Engineer: How does a binder grip a surface where acidic side chains and histidines sit among hydrophobic ones, mostly on loops? That is the problem posed by our target, a Cupin 2 conserved barrel domain protein from Thermoproteota.

The target sequence is: MITRPKVVKANEVDILPVENARNTWIRVLISTSEAPTYAMRLFEMDIDGHIDAHSHPWEHEIFVLEGRVRIRVENDIYDLDPYTAIYIPPNKIHEYWNIGNTKAKFLCIIPVKPTLIE

The starting nanobody is: QVQLQESGGGLVQAGGSLRLSCTTSGFALKYLTLSWFRQAPGEEREFVGAIGWSGRRTDYADSVKGRFTISRDNAKNTFYLQMNSLKTEDTAVYYCAANFYFISRKPRYYDYWGQGTQVTVSS

Predicted complex (target, then binder):
Amino acid sequence: MITRPKVVKANEVDILPVENARNTWIRVLISTSEAPTYAMRLFEMDIDGHIDAHSHPWEHEIFVLEGRVRIRVENDIYDLDPYTAIYIPPNKIHEYWNIGNTKAKFLCIIPVKPTLIE
Amino acid sequence: QVQLQESGGGLVQAGGSLRLSCTTSGFALKYLTLSWFRQAPGEEREFVGAIGWSGRRTDYADSVKGRFTISRDNAKNTFYLQMNSLKTEDTAVYYCAANFYFISRKPRYYDYWGQGTQVTVSS
């Protein structure tokens, strides 16, 4: 955990291919080891980008910056334009598509450790 | 919550082989990426290798490439590190670490860690 302010430009952060995805990359702007409560990640999805359906015991708070992103949560479909937020509850199956004709980008905030386990 | 437990460490002669296991629990293993790290006394934690969720993407440190192999058995919720042609320089505590979405050589990117297992390679 760092105790000083962190300023980082996104384009200076490692860009890593997402393992369960197509045409999708992640930049970990603020990692789970750096901050005490939340991590901040930037996802970049090229045209035809897709993240496979999956679930996990923590939530996502997502804010779309560019492009148009489709997110499925269980049986529900949400098409999101820029400057739109979505909350995805823990343990829900979710899946992502870039449905636009340009690159899509969204921020994804996750907890470092669920305080709810106490 | 993901829990990781290493096993299989011990004492082995140089040139020998050892297989470490990392058993995972808590939720579905199939979405995890896993990395092995090691730490010798007084040293920083060093990347050994990583395997993606499908098992097809792997990465290895140059110092172990060709000697160590990572594999996964999703049915058993277990990852393996097969270590061949061991050298005294391989002596360390070995840790498994896991996250979602990506492989990285950097320990700071891994959310879940085991407690470690000692490997000692004697000459």
């Amino acid at each position: 955990m760092i105790t000083r302010p962190k300023v980082v430009k996104a384009n200076e952060v490692d860009i890593l291919p997402v393992e369960n995805a197509r045409n999708t990359w992640i930049r970990v702007l603020i990692s789970t080891s750096e901050a005490p409560t939340y991590a901040m990640r930037l996802f970049e999805m090229d045209i035809d980008g897709h993240i496979d359906a999956h679930s996990h015991p923590w939530e996502h708070e997502i804010f779309v910056l560019e492009g148009r992103v489709r997110i499925r949560v269980e049986n529900d479909i949400y098409d999101l334009d820029p400057y739109t937020a979505i909350y995805i509850p823990p343990n829900k199956i979710h899946e992502y598509w870039n449905i636009g004709n340009t690159k899509a980008k969204f921020l994804c905030i996750i907890p470092v450790k669920p305080t709810l386990i106490e | 919550q993901v829990q990781l437990q290493e096993s299989g460490g011990g004492l082995v002669q140089a040139g020998g082989s050892l297989r470490l296991s990392c058993t995972t629990s808590g939720f579905a293993l199939k979405y995890l990426t896993l990395s092995w790290f090691r730490q010798a006394p007084g040293e920083e934690r060093e990347f050994v290798g990583a395997i993606g969720w499908s098992g097809r993407r792997t990465d290895y440190a140059d110092s172990v490439k060709g000697r160590f192999t990572i594999s996964r058995d999703n049915a058993k919720n277990t990852f393996y590190l097969q270590m061949n042609s061991l050298k005294t320089e391989d002596t360390a505590v070995y840790y498994c670490a896991a996250n979602f979405y990506f492989i990285s050589r950097k320990p700071r990117y891994y959310d879940y860690w085991g407690q470690g297992t000692q490997v000692t390679v004697s000459s």

Analyst: Every structure and binding effect here is computed and would need testing by experiment. Numbering is sequential along each chain, with no antibody scheme. Each design is compared with the parent sequence, meaning the best so far.

Engineer: Binder Y109, in CDR3, rests on target V28. Would Y to R at position 109 hurt binding?

Analyst: Yes, it's predicted to hurt, and no reliable bound structure emerges. A charged side chain probably suits that hydrophobic valine poorly.

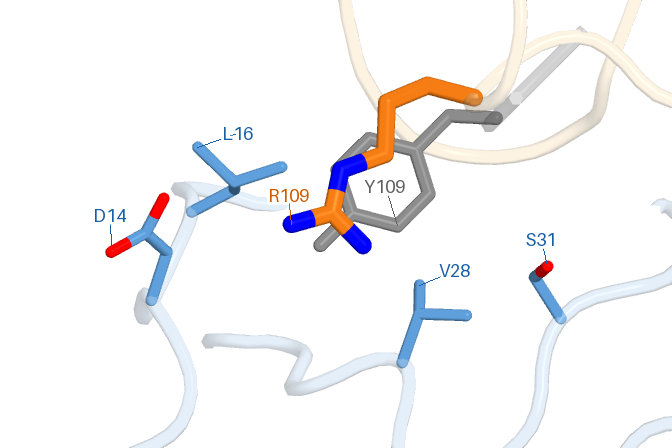
Y to R at position 109 near target D14, L16 and V28, with the old side chain gray, the new one orange and target residues blue. Only one of the repeated predictions is pictured each time, with dashes for its possible hydrogen bonds; the description keeps to bonds found in a majority of the models.

Engineer: In CDR2, G52 grazes target E19 and W53 lies against E19 and N20, while CDR3's R108 has a backbone hydrogen bond to target S33. Do G to H at position 52, W to R at position 53 and R to Y at position 108 together improve binding?

Analyst: No, a regression is predicted. The binder's placement is uncertain, and no single replacement can be blamed.

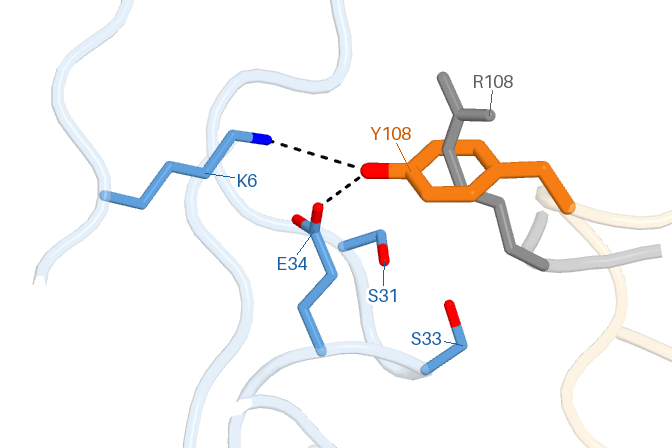
R to Y at position 108, with target S31, S33 and E34.

Engineer: Would G to R at position 52, beside target E19, make a stronger or weaker candidate?

Analyst: Weaker, by prediction, with no trustworthy geometry to show a salt bridge. There may be too little room for arginine.

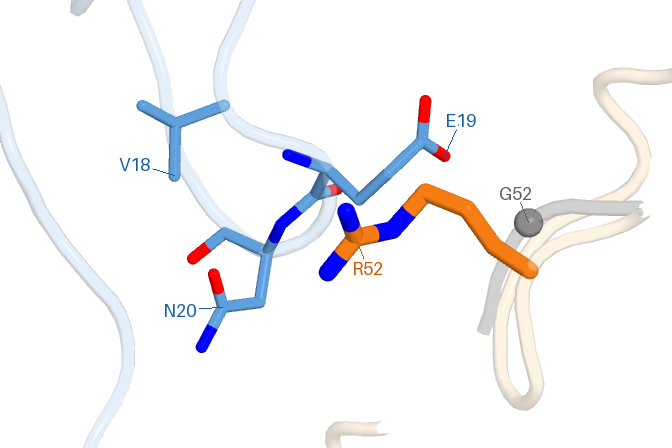
G to R at position 52, laid onto the earlier design's pose, with target V18, E19 and N20.

Engineer: In CDR3, Y101 touches target V18 and H54, hydrogen-bonds to H54 and H60, and pairs backbones with E19. Binder I103 brushes target L16 and E19, and binder Y109 covers V28. Is a design with Y to W at position 101, I to F at position 103 and Y to F at position 109 better, worse or the same?

Analyst: Worse in the predictions, and its contacts are unresolved. Tryptophan might crowd the histidines, but its effect isn't isolated.

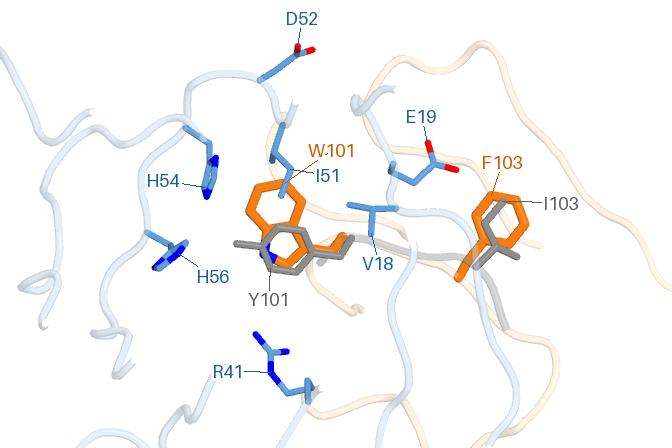
Y to W at position 101 and I to F at position 103, with target V18, E19, H54 and H56.

Engineer: CDR3's S104 has no lasting contact with the target. In what direction, if any, would S to N at position 104 move binding?

Analyst: Downward, as modelled, with no dependable placement. The contacts don't explain why. The starting nanobody remains the parent sequence.

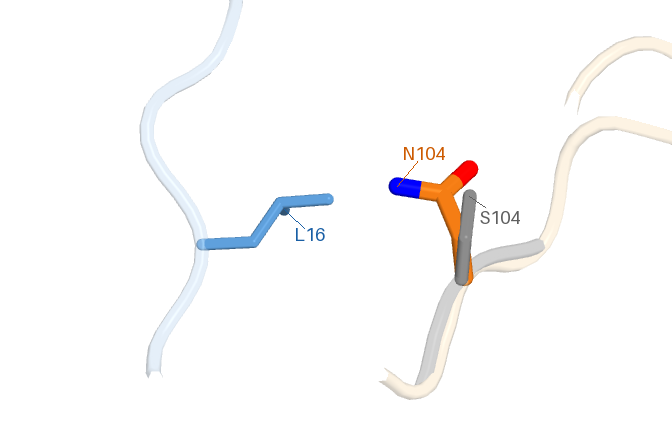
S to N at position 104, with target L16.

Engineer: Binder R108 holds target S33 through a backbone hydrogen bond. Is R to G at position 108 expected to increase affinity?

Analyst: Yes, an increase is expected, and this becomes the parent sequence. The bond survives, and binder Y101 gains packing against target H60. The arginine side chain seems dispensable, and glycine may let the loop settle more comfortably.

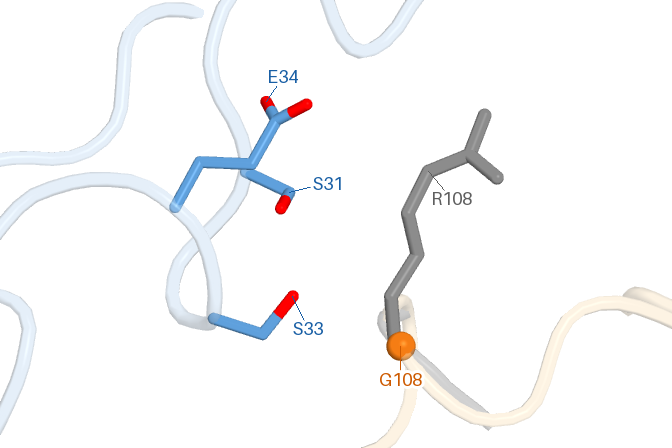
R to G at position 108, with target S31, S33 and E34.

Engineer: With glycine now making that bond, would G to V at position 108 hurt?

Analyst: Yes, it's predicted to hurt, so glycine stays. The bond persists and binder Y109 even gains a hydrogen bond to target D14, so contacts don't account for the loss. Branched valine may restrict the backbone unfavorably.

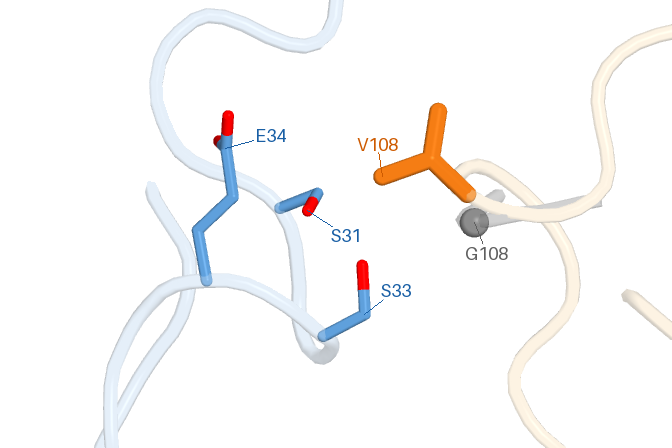
G to V at position 108, with target S31, S33 and E34.

Engineer: In CDR1, Y31 leans on target H54. Is Y to F at position 31 an improvement?

Analyst: No, predicted binding is neither better nor worse, and tyrosine stays. Phenylalanine keeps that contact, suggesting the hydroxyl matters little. Binder F100, Y101 and Y112 gain packing against target H56, F43 and W58 respectively, while Y101 loses a hydrogen bond to target H56.

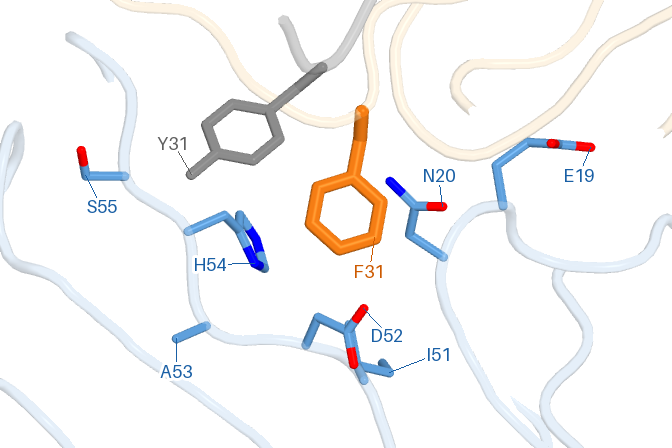
Y to F at position 31, with target A53, H54 and S55.

Engineer: Binder Y31 meets target H54, CDR3's F100 meets target W58, and binder Y101 hydrogen-bonds to target H54, H56 and H60. Would Y to T at position 31, F to H at position 100 and Y to Q at position 101 make a stronger or weaker candidate?

Analyst: Neither; it is modelled as about equivalent and isn't kept. T31 loses steady contact, and binder R57 stops packing against target E19. H100 still meets target W58, while Q101 keeps the backbone bond and trades the histidines for a hydrogen bond to target R41. The bonds to the histidines therefore look replaceable, though the replacements may offset one another.

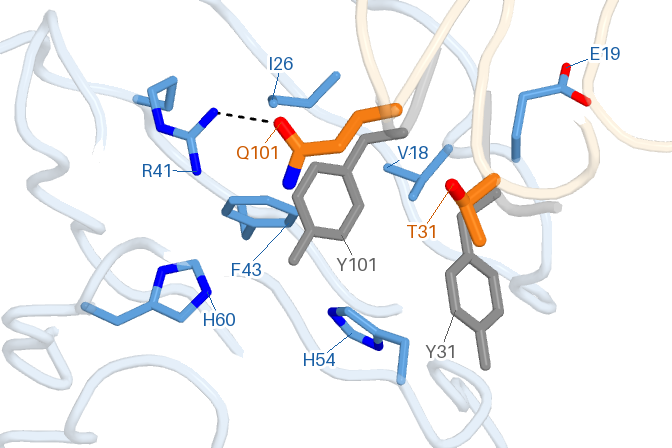
Y to Q at position 101 and Y to T at position 31, with target E19, R41, H54 and H60.

Engineer: Y to F at position 101 removes the hydroxyl facing those target histidines. Is that better, worse or the same?

Analyst: Better, by prediction, and it joins the parent sequence. F101 keeps the backbone bond to target E19 and lies against N20, H54 and H56. Perhaps the hydroxyl's hydrogen bonds don't repay the cost of taking it out of water.

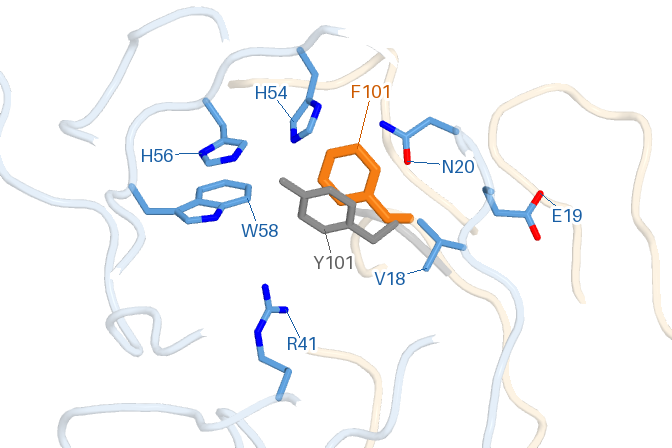
Y to F at position 101, with target E19, N20, H54 and H56.

Engineer: Binder W53 lies across target E19 and N20. Which way would W to R at position 53 alone move binding?

Analyst: Sharply downward in the predictions, leaving no credible bound arrangement, so it is dropped. Binder R57 already forms a salt bridge with target E19, and another positive charge nearby may add repulsion while giving up packing.

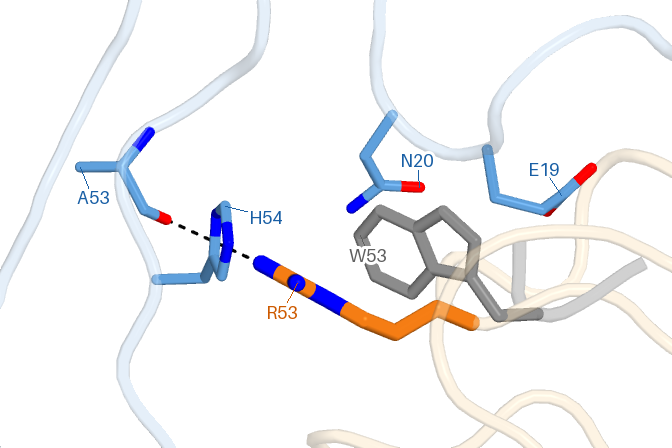
W to R at position 53, with target E19, N20 and H54.

Engineer: So binder W53 still covers target E19 and N20. Binder I103 skims L16 and E19, and CDR3's D111 touches and hydrogen-bonds to target T32. Are W to T at position 53, I to F at position 103 and D to Y at position 111 expected to increase affinity?

Analyst: Yes, a large increase is expected, and all three carry forward. T53 sits against target E19, makes a backbone hydrogen bond with it and hydrogen-bonds to N20. F103 remains marginal, while Y111 spreads over target T32 and V112. Binder A28 reaches target W58 and binder G108 adds a backbone bond to target S31, though binder Y109 leaves target L16. A small polar residue may suit the polar loop, and tyrosine may cover more surface than aspartate, but the credit can't be divided.

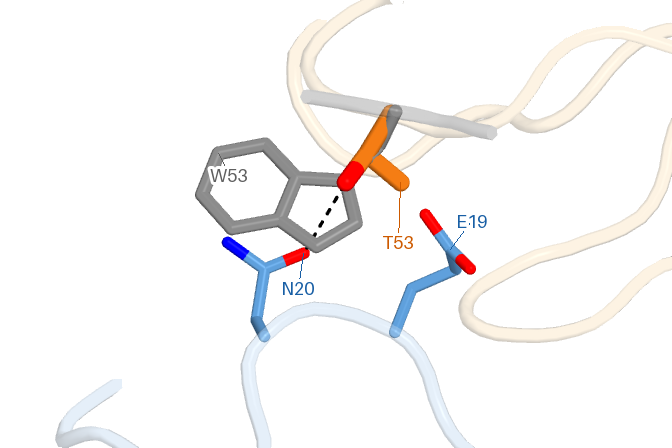
W to T at position 53, with target E19 and N20.

Engineer: Binder F100 rests against target W58. Would F to I at position 100 hurt?

Analyst: Yes, it's predicted to hurt badly, so phenylalanine stays. Isoleucine still touches W58 and binder Y109 regains target L16, but binder F101 loses target H56. A flat ring may fit the tryptophan and support its neighbor, consistent with histidine being tolerated here in a combined design.

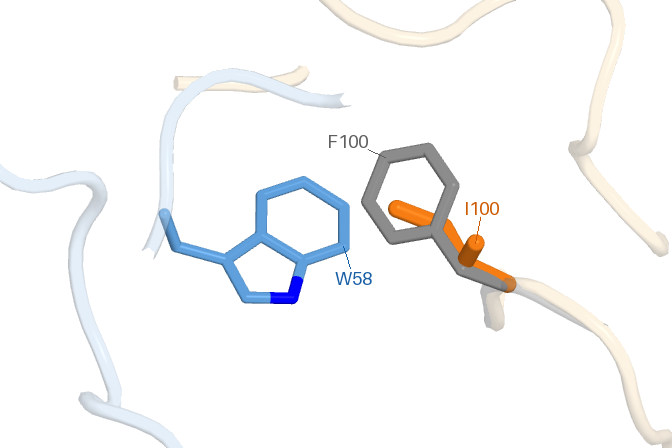
F to I at position 100, with target W58.

Engineer: Binder Y109 now contacts target D14 and V28 and hydrogen-bonds to D14. Does Y to L at position 109 improve binding?

Analyst: No, computed binding is about the same, and tyrosine is retained. Leucine keeps only the V28 contact. Given arginine's result, hydrophobic cover there seems to matter more than the hydrogen bond.

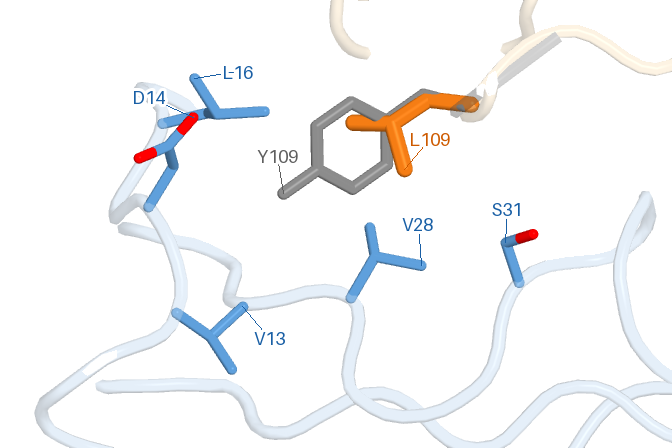
Y to L at position 109, with target D14, L16 and V28.

Engineer: Binder G52 grazes target E19, binder G108 has backbone bonds to target S31 and S33, and CDR3's Y112 just reaches target V112 and P114. Would G to H at position 52, G to Q at position 108 and Y to H at position 112 be stronger or weaker?

Analyst: Much weaker, by prediction, with no settled placement. Losing the glycines is a plausible cause, given the single replacements at those positions, but this design can't separate the effects.

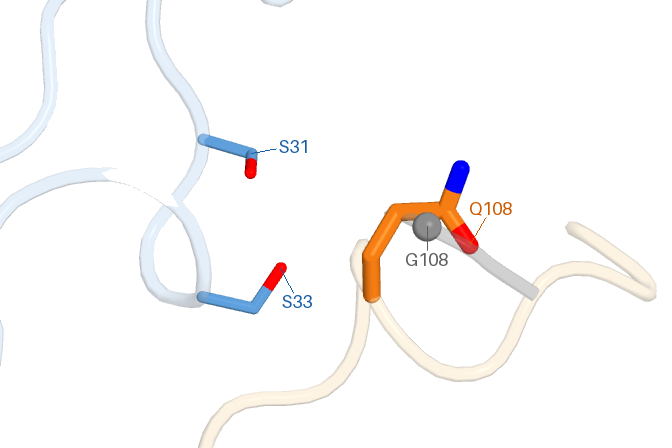
G to Q at position 108, with target S31 and S33.

Engineer: Which design is best overall?

Analyst: The one with W to T at position 53, Y to F at position 101, I to F at position 103, R to G at position 108 and D to Y at position 111. It is predicted to bind far better than the start, with a confidently modelled interface.

Its sequence is: QVQLQESGGGLVQAGGSLRLSCTTSGFALKYLTLSWFRQAPGEEREFVGAIGTSGRRTDYADSVKGRFTISRDNAKNTFYLQMNSLKTEDTAVYYCAANFFFFSRKPGYYYYWGQGTQVTVSS

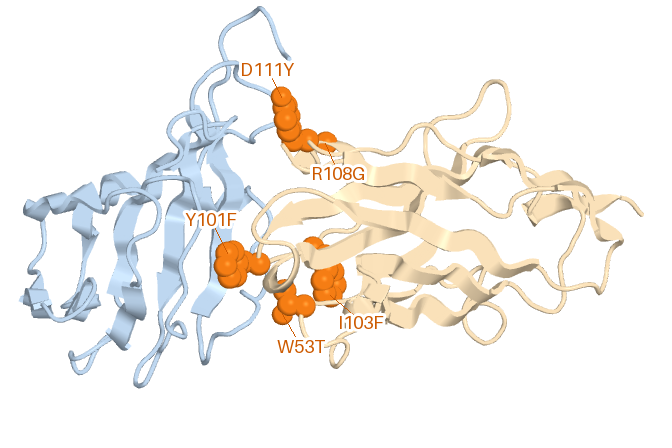
The whole final complex, with the target pale blue, the binder pale orange and side chains that differ from the start as orange spheres.

Engineer: What does this target want from a binder?

Analyst: The predictions favor an aromatic CDR3, with F100 against target W58, F101 against target H54 and H56, and F102 over target L16, I26 and V28. Binder position 109 takes tyrosine or leucine over V28, and CDR1's F27 and Y31 add rings against target W58 and H54. Binder T53 on the polar loop and Y111 over target T32 and V112 are favored as part of a set with F103.

Around that packing, binder R57 and K106 form salt bridges to target E19 and D14, and positions 101 and 108 make backbone hydrogen bonds. The predictions favor keeping glycine at binder positions 52 and 108, and avoiding isoleucine at 100 and arginine at 52, 53 or 109, even with an acidic target residue close by.